Engineer: The target is a winged helix-turn-helix domain-containing protein from Halobacteria: MASKQENEAGTNEEINWNVISYVISSHYRLAVLERLSEGPATPTRIASDTEQHVAHISRALQRLRERDQVDLLVPEDRTKGRVYGLTDEGERSWKIIDEEELL

The starting nanobody, numbered sequentially rather than by an antibody scheme, is: QVQLQESGGGLVQPGGSLRLSCAASGRILSNANWSWFRQAPGKEREFVATASYSGGKTFYADSVQGRFTVSRDNAKNTVYLQMNSLKPEDTAVYYCAITERLGRFTYEQYWGQGTQVTVSS

Modelled complex:
């Protein structure tokens, strides 16, 4: 169940604490979210920039994609240049994590 | 190398209270957030509460808001979780975690081994 935060200024934003918890419980998922917050990238580029093995990054990307945090930005059958980016939900998740100092 | 050890778990009746502690040993941690997570059998680990690095901000999952209080004592390298008005659904292994940001895109996490909390009549 997603948590809800209400602002008296009349804007309702829904915070999915289950997703936030899922992300912050893995430093691989944290690193992927942060790196993609600065722009789309391939798994190899993410691995290089985060100083992690590509196998861990690929697994993190798959798990984050299952939770609608990242998405493949090229056709699924592409074997080269598989670029990932944050979804709108992923951008929202990263903003919460970064601005609320949940790291 | 940082090691975390939780303590204070146990069996308590509904409506009761427990205070969990998590002590860190090893190097002195800076720029790190201390969090509590919990995991019931067959479920994924879920966020409970965090004490932020920047001094005094705390955040709670909706399910514990108003009942649990997290605090942190940097001089003792320890974080606490005061759990009041406990319910059977709070039954879980409670884990302390520290997330330390080492640089851009770079993190380390440290986890304790957990302490069992059982809320039962």
């Amino acid at each position: 169940m997603a948590s809800k935060q209400e602002n008296e200024a009349g804007t309702n934003e829904e915070i999915n604490w289950n997703v936030i918890s899922y992300v912050i419980s893995s430093h691989y998922r944290l690193a992927v979210l942060e790196r993609l917050s600065e722009g789309p990238a391939t798994p190899t580029r993410i691995a290089s920039d985060t100083e992690q093995h590509v196998a861990h990054i690929s697994r993190a990307l798959q798990r984050l994609r299952e939770r609608d945090q990242v998405d493949l930005l090229v056709p699924e059958d592409r074997t080269k240049g598989r670029v990932y980016g944050l979804t709108d939900e992923g951008e929202r998740s990263w903003k919460i994590i970064d601005e609320e100092e949940l790291l | 190398q940082v090691q975390l050890q939780e303590s204070g778990g146990g069996l308590v009746q509904p409506g009761g209270s427990l205070r969990l502690s998590c002590a860190a040993s090893g190097r002195i941690l800076s720029n790190a957030n201390w969090s509590w997570f919990r995991q019931a059998p067959g479920k994924e680990r879920e966020f409970v509460a965090t004490a932020s690095y920047s001094g005094g901000k705390t955040f709670y999952a909706d399910s514990v808001q108003g009942r649990f209080t997290v605090s942190r004592d940097n001089a003792k390298n320890t974080v606490y979780l005061q759990m009041n008005s406990l319910k059977p659904e709070d039954t879980a292994v409670y884990y302390c975690a520290i997330t330390e940001r080492l640089g851009r895109f770079t993190y380390e996490q440290y986890w304790g081994q957990g302490t069992q909390v059982t809320v039962s009549s």

Analyst: All structures and binding changes here are computed, not measured.

Engineer: In the binder's CDR3, Arg101 forms a salt bridge with target Glu34. Is R101K positive, negative or null for affinity?

Analyst: Null, by prediction, so the starting design remains the incumbent, the best so far. Lysine makes the same bridge, which suggests that either positive side chain serves here.

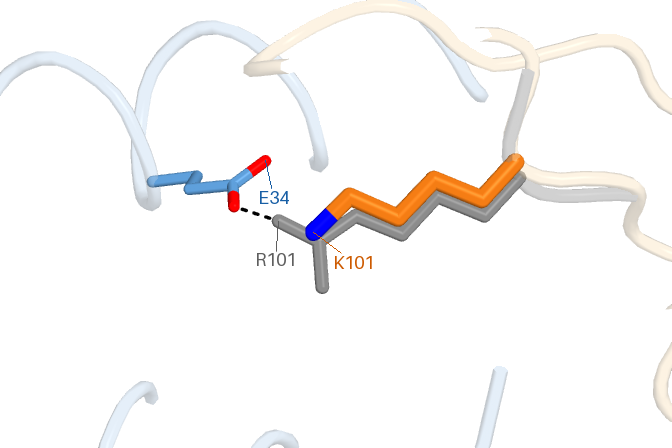
R101K beside target Glu34, with the old side chain gray, the new one orange and target residues blue. In every panel, a dashed line is a polar contact in that particular model; the text goes by what most predictions agree on, which may be fewer bonds.

Engineer: Binder Asn33 hydrogen-bonds to the backbone of target Glu101 and Leu103. Binder Phe59 touches target Glu100 and Leu102, Thr99 touches target Leu103, and Phe105 covers target Glu34, Arg35, Glu38, Asp49 and Thr50. Does combining N33D, F59L, T99L and F105L hurt or help?

Analyst: It hurts predicted binding badly. No reliable bound structure emerges, so the new contacts are unknown. Removing two aromatic rings and adding negative charge near an acidic tail could both contribute, but no swap is isolated.

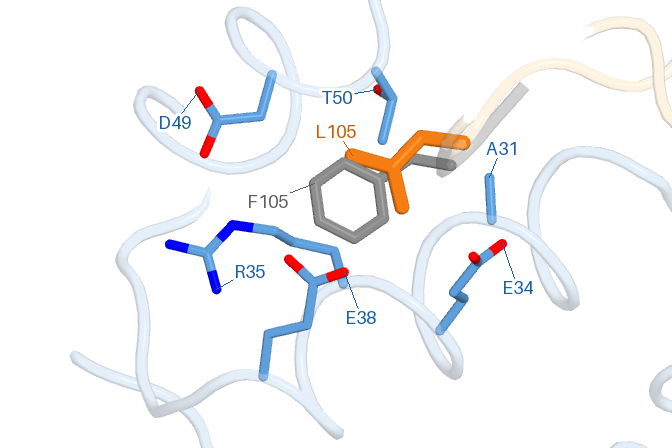
F105L with target Glu34, Arg35, Glu38, Asp49 and Thr50.

Engineer: Binder Arg104 pairs with target Glu38, while Tyr107 lies against target Leu30, Ala31 and Leu103 and hydrogen-bonds to Glu34. Do R104L and Y107F, together with N33F and F105L, make the binder stick better?

Analyst: No, modelled binding is far worse, again without a trustworthy placement. Giving up a salt bridge and hydrogen-bonding groups is a plausible cost, though the blame cannot be divided.

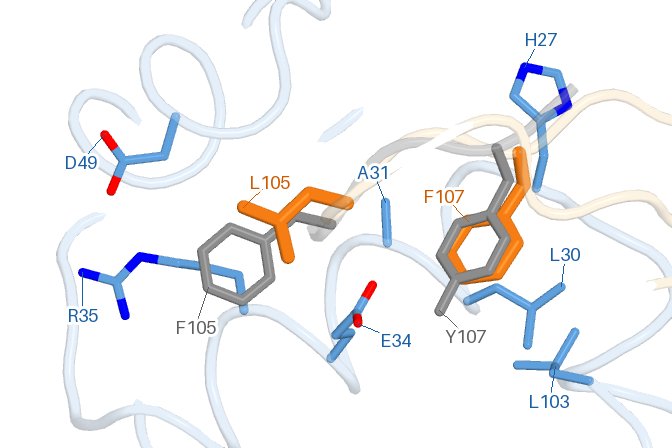
F105L and Y107F with target Leu30, Ala31, Glu34 and Arg35.

Engineer: Binder Thr99, in CDR3, rests on target Leu103. Does T99V raise binding?

Analyst: It does in the prediction, and this becomes the incumbent. The binder repositions, with Val99 against target His27. Binder Phe47 gains target Ser25, binder Thr50 gains target Ile24, and Lys57 bridges to target Glu100, while Asn33 loses its hold on the target's tail. Valine replaces threonine's hydroxyl with a methyl, which may suit a sheltered spot, although the benefit could come from the wider rearrangement.

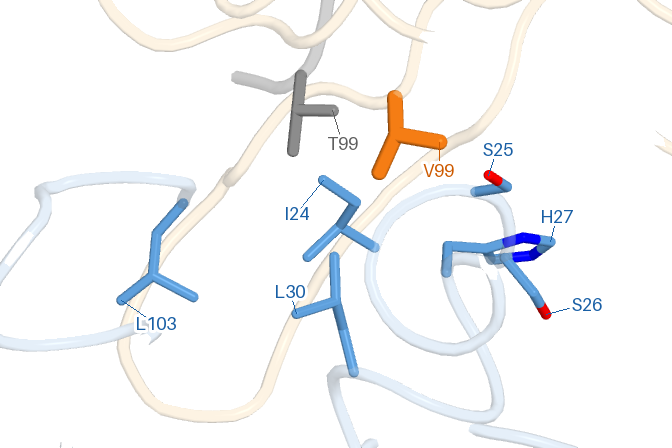
T99V with target Ser25, Ser26, His27 and Leu103.

Engineer: In the binder's CDR2, Ser52 now only grazes target Leu102. Compared with the incumbent, does the S52V version have improved binding?

Analyst: Yes, predicted binding improves, and S52V is carried forward. Val52 settles against target Leu102, probably giving that leucine a better nonpolar partner than serine does. Binder Thr50 and Phe59 lose contact with target Ile24 and Ser21, respectively.

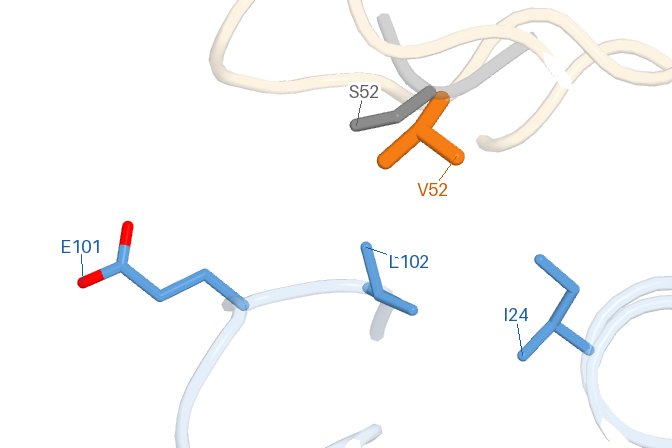
S52V with target Ile24, Glu101 and Leu102.

Engineer: Binder Tyr107, in CDR3, now sits on target His27, Leu30 and Ala31, still hydrogen-bonded to Glu34. Would Y107L be expected to raise or lower binding?

Analyst: Lower it, by a large predicted margin. Leucine keeps that packing and reaches target Leu103, and the shifted binder gains hydrogen bonds to target Glu51 and Gln52. However, target Glu34 loses its bonds to both the tyrosine and the backbone of binder Phe105. The ring and its hydroxyl seem to hold this loop in place.

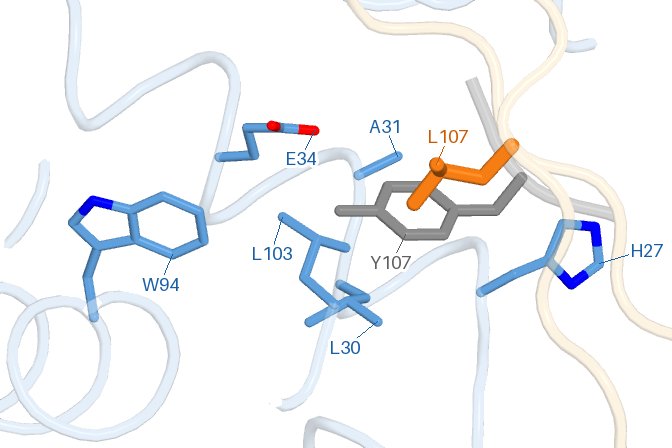
Y107L with target His27, Leu30, Ala31 and Glu34.

Engineer: Binder Ser54 hydrogen-bonds to the backbone of target Glu101. In CDR3, Arg101 contacts target Glu34 and Leu103, Gly103 has no consistent partner, and Thr106 brushes target Thr50. How do you rate S54R, R101K, G103R and T106V together: positive, negative or null?

Analyst: Positive for predicted affinity, and all four join the incumbent. Binder Arg54 leans on target Glu101, and Lys101 keeps the bridge to target Glu34. Target Glu51 gains a salt bridge from binder Arg103 and packing from Val106. Extra positive charge plausibly suits this acidic surface, but no single swap can take the credit.

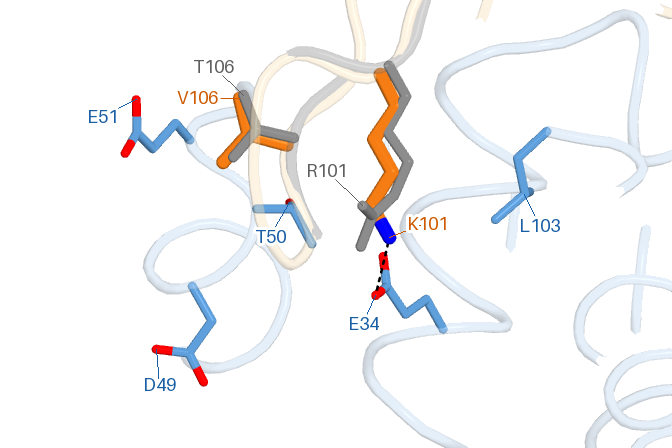
R101K and T106V with target Glu34, Thr50 and Glu51.

Engineer: Binder Glu108, in CDR3, makes only glancing contact with target His27. Does E108Y hurt or help?

Analyst: It is predicted to hurt, so the glutamate stays. Tyrosine engages the histidine no more closely, and binder Thr50 regains target Ile24. These contacts do not explain the decline.

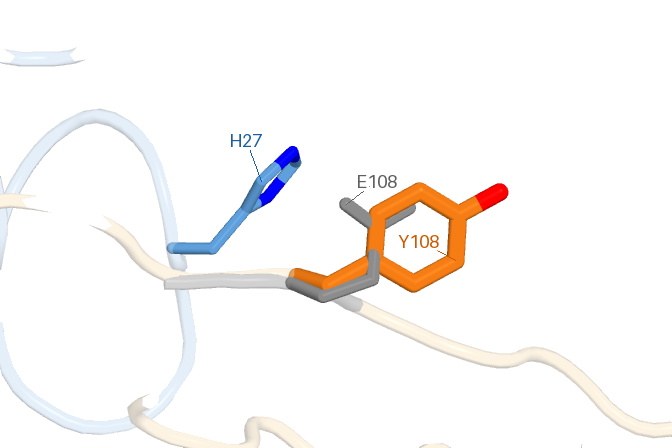
E108Y beside target His27.

Engineer: Binder Val52 sits against target Leu102. Does V52F make the binder stick better?

Analyst: No, it makes computed binding much worse. The ring reaches target Ile24 as well as Leu102, but binder Phe59 loses both and picks up target Asn18. The larger side chain probably crowds its neighbour off that hydrophobic patch.

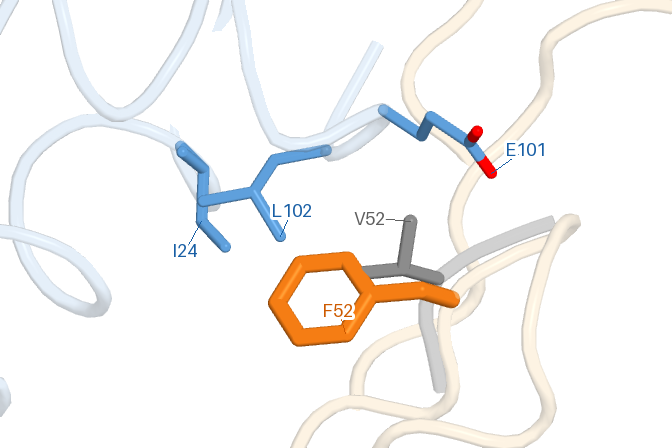
V52F with target Ile24, Glu101 and Leu102.

Engineer: Binder Phe105, in CDR3, spans target Glu34, Arg35, Glu38, Asp49 and Thr50, with its backbone bonded to Glu34. Does F105W raise binding?

Analyst: It doesn't; predicted binding is flat, and the incumbent stands. Tryptophan keeps those contacts and adds a hydrogen bond to target Glu38, while binder Phe59 loses target Leu102. Phenylalanine apparently covers this surface well enough already.

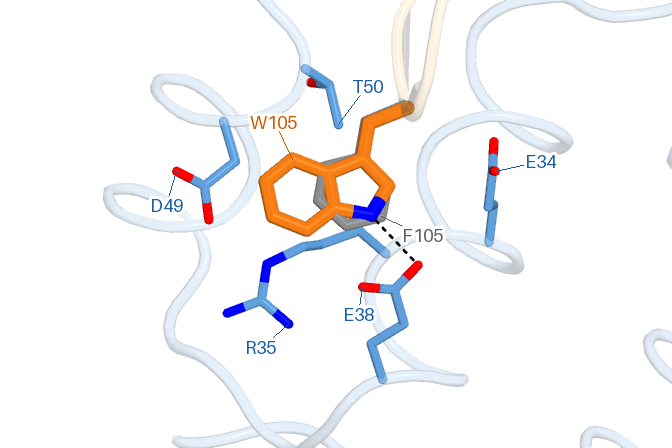
F105W with target Glu34, Arg35, Glu38, Asp49 and Thr50.

Engineer: In the incumbent's CDR1, Asn33 hydrogen-bonds to the backbone of target Ile24 and Leu102 and touches Leu103. Does the N33L version have improved binding?

Analyst: No, modelled binding declines sharply. Leucine touches all three residues, but its side chain cannot hydrogen-bond. Binder Phe47 and Val99 also lose target Ser25, and Val99 loses target Ser26. Although the neighbours are hydrophobic, their backbone seems to need a polar partner.

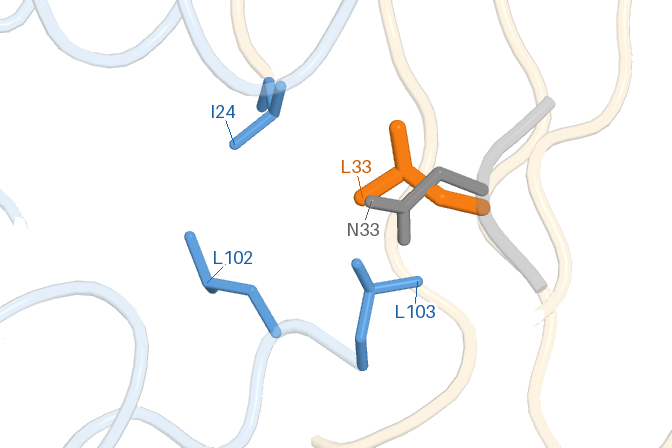
N33L with target Ile24, Leu102 and Leu103.

Engineer: Binder Arg54, in CDR2, lies against target Glu101. Would R54H raise or lower binding?

Analyst: Neither; it is expected to leave binding about the same, and arginine stays. Histidine touches the same glutamate, which suggests that a full positive charge is unnecessary here.

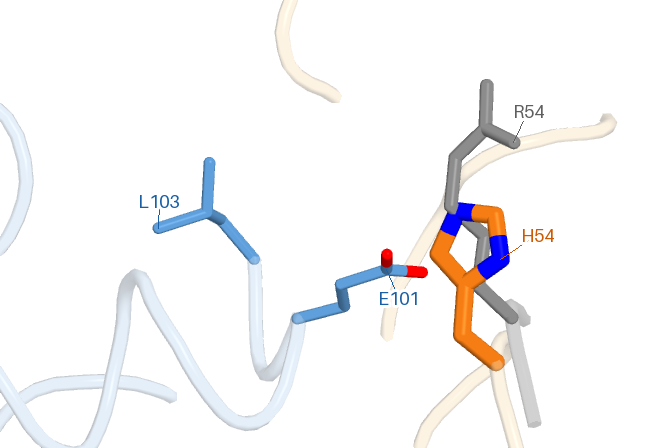
R54H with target Glu101 and Leu103.

Engineer: Return to binder Phe105, lying across target Glu34, Arg35, Glu38, Asp49 and Thr50. Rate F105K as positive, negative or null.

Analyst: Null for predicted affinity, so it is not adopted. Lysine gives up target Asp49 and Thr50 but keeps the other contacts, including the backbone bond, and forms a salt bridge with Glu38. Binder Lys101 also gains target Leu103. Charge pairing may make up for the lost ring.

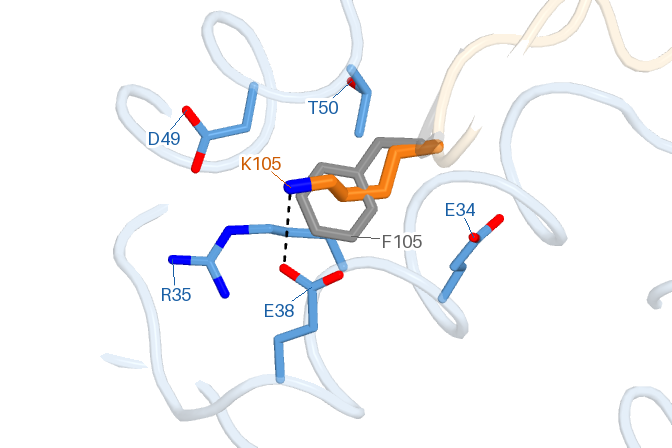
F105K with target Glu34, Arg35, Glu38, Asp49 and Thr50.

Engineer: Binder Ser35 skims target Ser25, and Phe59 covers target Trp17, Ser21, Ile24 and Leu102. Binder Val99 lies along target Ser25 to His27, while Tyr107 sits on target His27, Leu30 and Ala31 and bonds to Glu34 and Gln52. Do S35P, F59L, V99D and Y107E together hurt or help?

Analyst: They hurt severely in the prediction, leaving no dependable complex to inspect. Placing carboxylates at packed positions facing an acidic target is probably costly, and proline may distort the binder's strand. The individual effects cannot be separated.

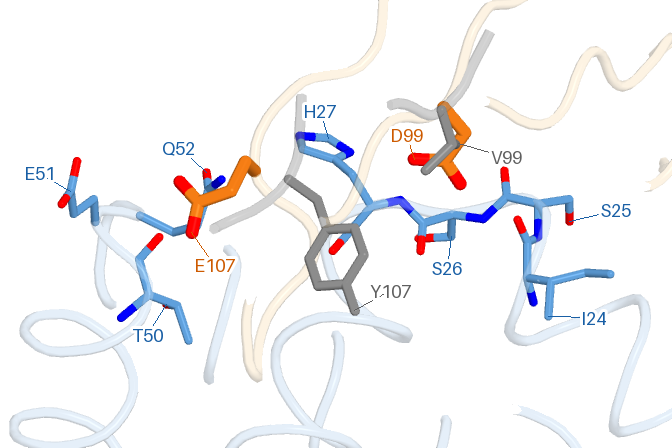
Y107E and V99D, laid onto the earlier design's pose, with target Ser25, Ser26, His27 and Gln52.

Engineer: Take binder Tyr107 alone, with its ring on target His27, Leu30 and Ala31 and its bonds to Glu34 and Gln52. Does Y107W make the binder stick better?

Analyst: No, it makes predicted binding worse. Tryptophan preserves those interactions and adds target Leu103, while binder Phe59 loses target Leu102. That same loss accompanies F105W without a penalty, so the contacts offer no clear explanation. The bigger ring may simply fit less well.

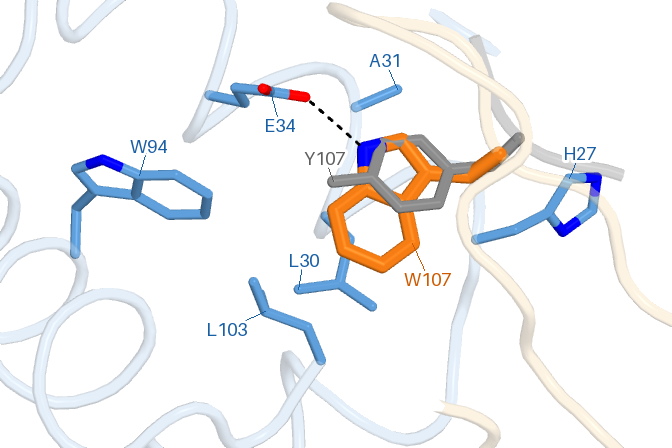
Y107W with target His27, Leu30, Ala31, Glu34 and Leu103.

Engineer: Binder Lys57, in CDR2, bridges to target Glu100 and touches Leu102. Does K57R raise binding?

Analyst: It doesn't; computed binding is level, and lysine stays. Arginine keeps both contacts but also comes near the like charge of target Lys4. Either basic residue appears adequate.

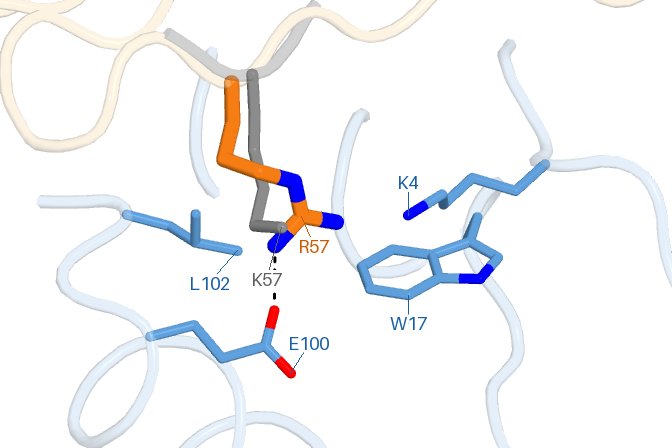
K57R with target Lys4, Glu100 and Leu102.

Engineer: Binder Val52 and Arg54 touch target Leu102 and Glu101, respectively, while binder Lys101 and Arg103 pair with target Glu34 and Glu51. Does a version with V52S, R54S, K101R and R103G improve on the incumbent?

Analyst: No, predicted binding falls steeply. Binder Ser52 hardly reaches the leucine, and Ser54 and Gly103 have no stable partners, though Arg101 keeps its bridge. Binder Asn33 and Tyr107 lose their bonds to target Ile24 and Gln52. This fits the earlier gains from the opposite swaps, without showing how much each reversal costs.

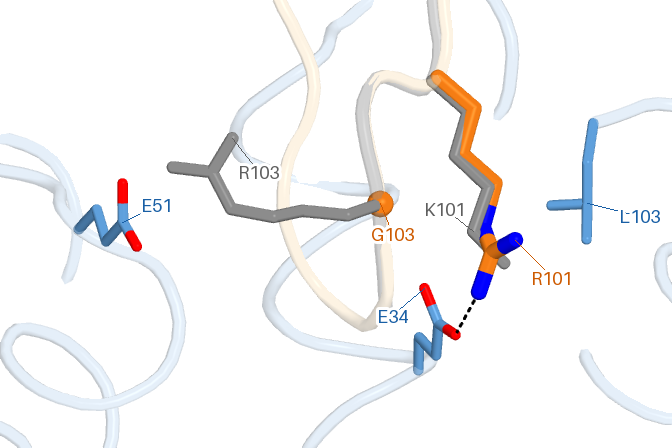
K101R and R103G with target Glu34, Glu51 and Leu103.

Engineer: Binder Ala32 just brushes target Leu103, and Phe59 covers target Trp17, Ser21, Ile24 and Leu102. Binder Val99 lines target Ser25 to His27, and Val106 touches target Glu51. Would A32L, F59I, V99N and V106Y together raise or lower binding?

Analyst: Lower it greatly, according to the prediction. The binder shifts, with Ile59 on target Glu100 and Leu102, and Asn99 bonding to the backbone of target Ile24 and touching Leu103. Binder Leu32 finds no lasting contact, Tyr106 stays on target Glu51, and Asn33 changes backbone partners. Lost packing at binder positions 59 and 99 is a plausible cause, though neither is isolated.

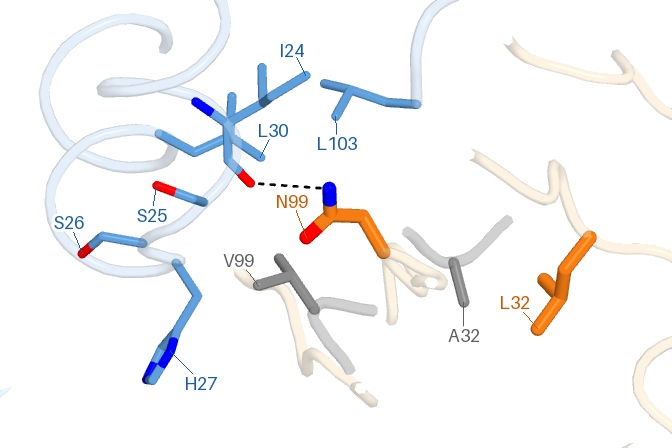
V99N and A32L with target Ile24, Ser25, Ser26, His27 and Leu103.

Engineer: Which design is best overall?

Analyst: The incumbent carrying S52V, S54R, T99V, R101K, G103R and T106V. It has a confidently modelled interface and is predicted to bind far better than the start: QVQLQESGGGLVQPGGSLRLSCAASGRILSNANWSWFRQAPGKEREFVATAVYRGGKTFYADSVQGRFTVSRDNAKNTVYLQMNSLKPEDTAVYYCAIVEKLRRFVYEQYWGQGTQVTVSS

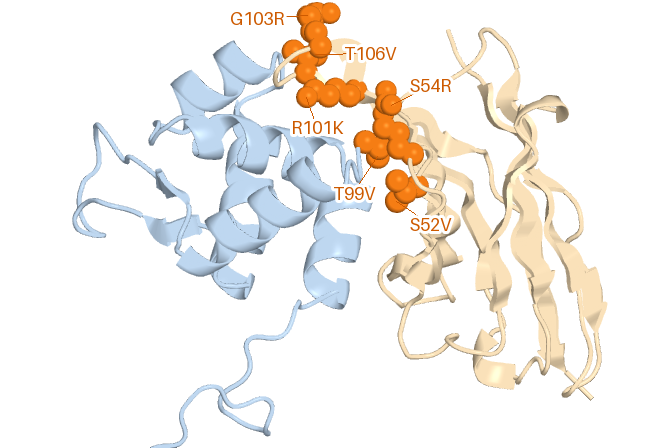
The final complex, with the target pale blue, the binder pale orange and side chains that differ from the start as orange spheres.

Engineer: What does this target want from a binder?

Analyst: The predictions favor compact nonpolar side chains at binder positions 52 and 99, with valines against target Leu102 and Ser25 to His27. They favor binder Asn33 for bonding to the target's backbone, and Tyr107 for combining helix packing with a hydrogen bond to target Glu34. Binder Phe59 covers the patch around target Trp17 and Ile24 and looks worth keeping, although it is never swapped alone.

Around that core, they favor positive charges, with binder positions 57, 101, 103 and 104 facing target Glu100, Glu34, Glu51 and Glu38, respectively. The binder has some latitude: lysine or arginine at 57 and 101, arginine or histidine at 54, and phenylalanine, tryptophan or lysine at 105.

They disfavor a bulky ring at binder position 52, leucine at 33, leucine or tryptophan at 107, tyrosine at 108, and probably acidic residues in the core. Extra hydrophobic contact seems a poor trade here when it costs a hydrogen bond or displaces a well-placed neighbour.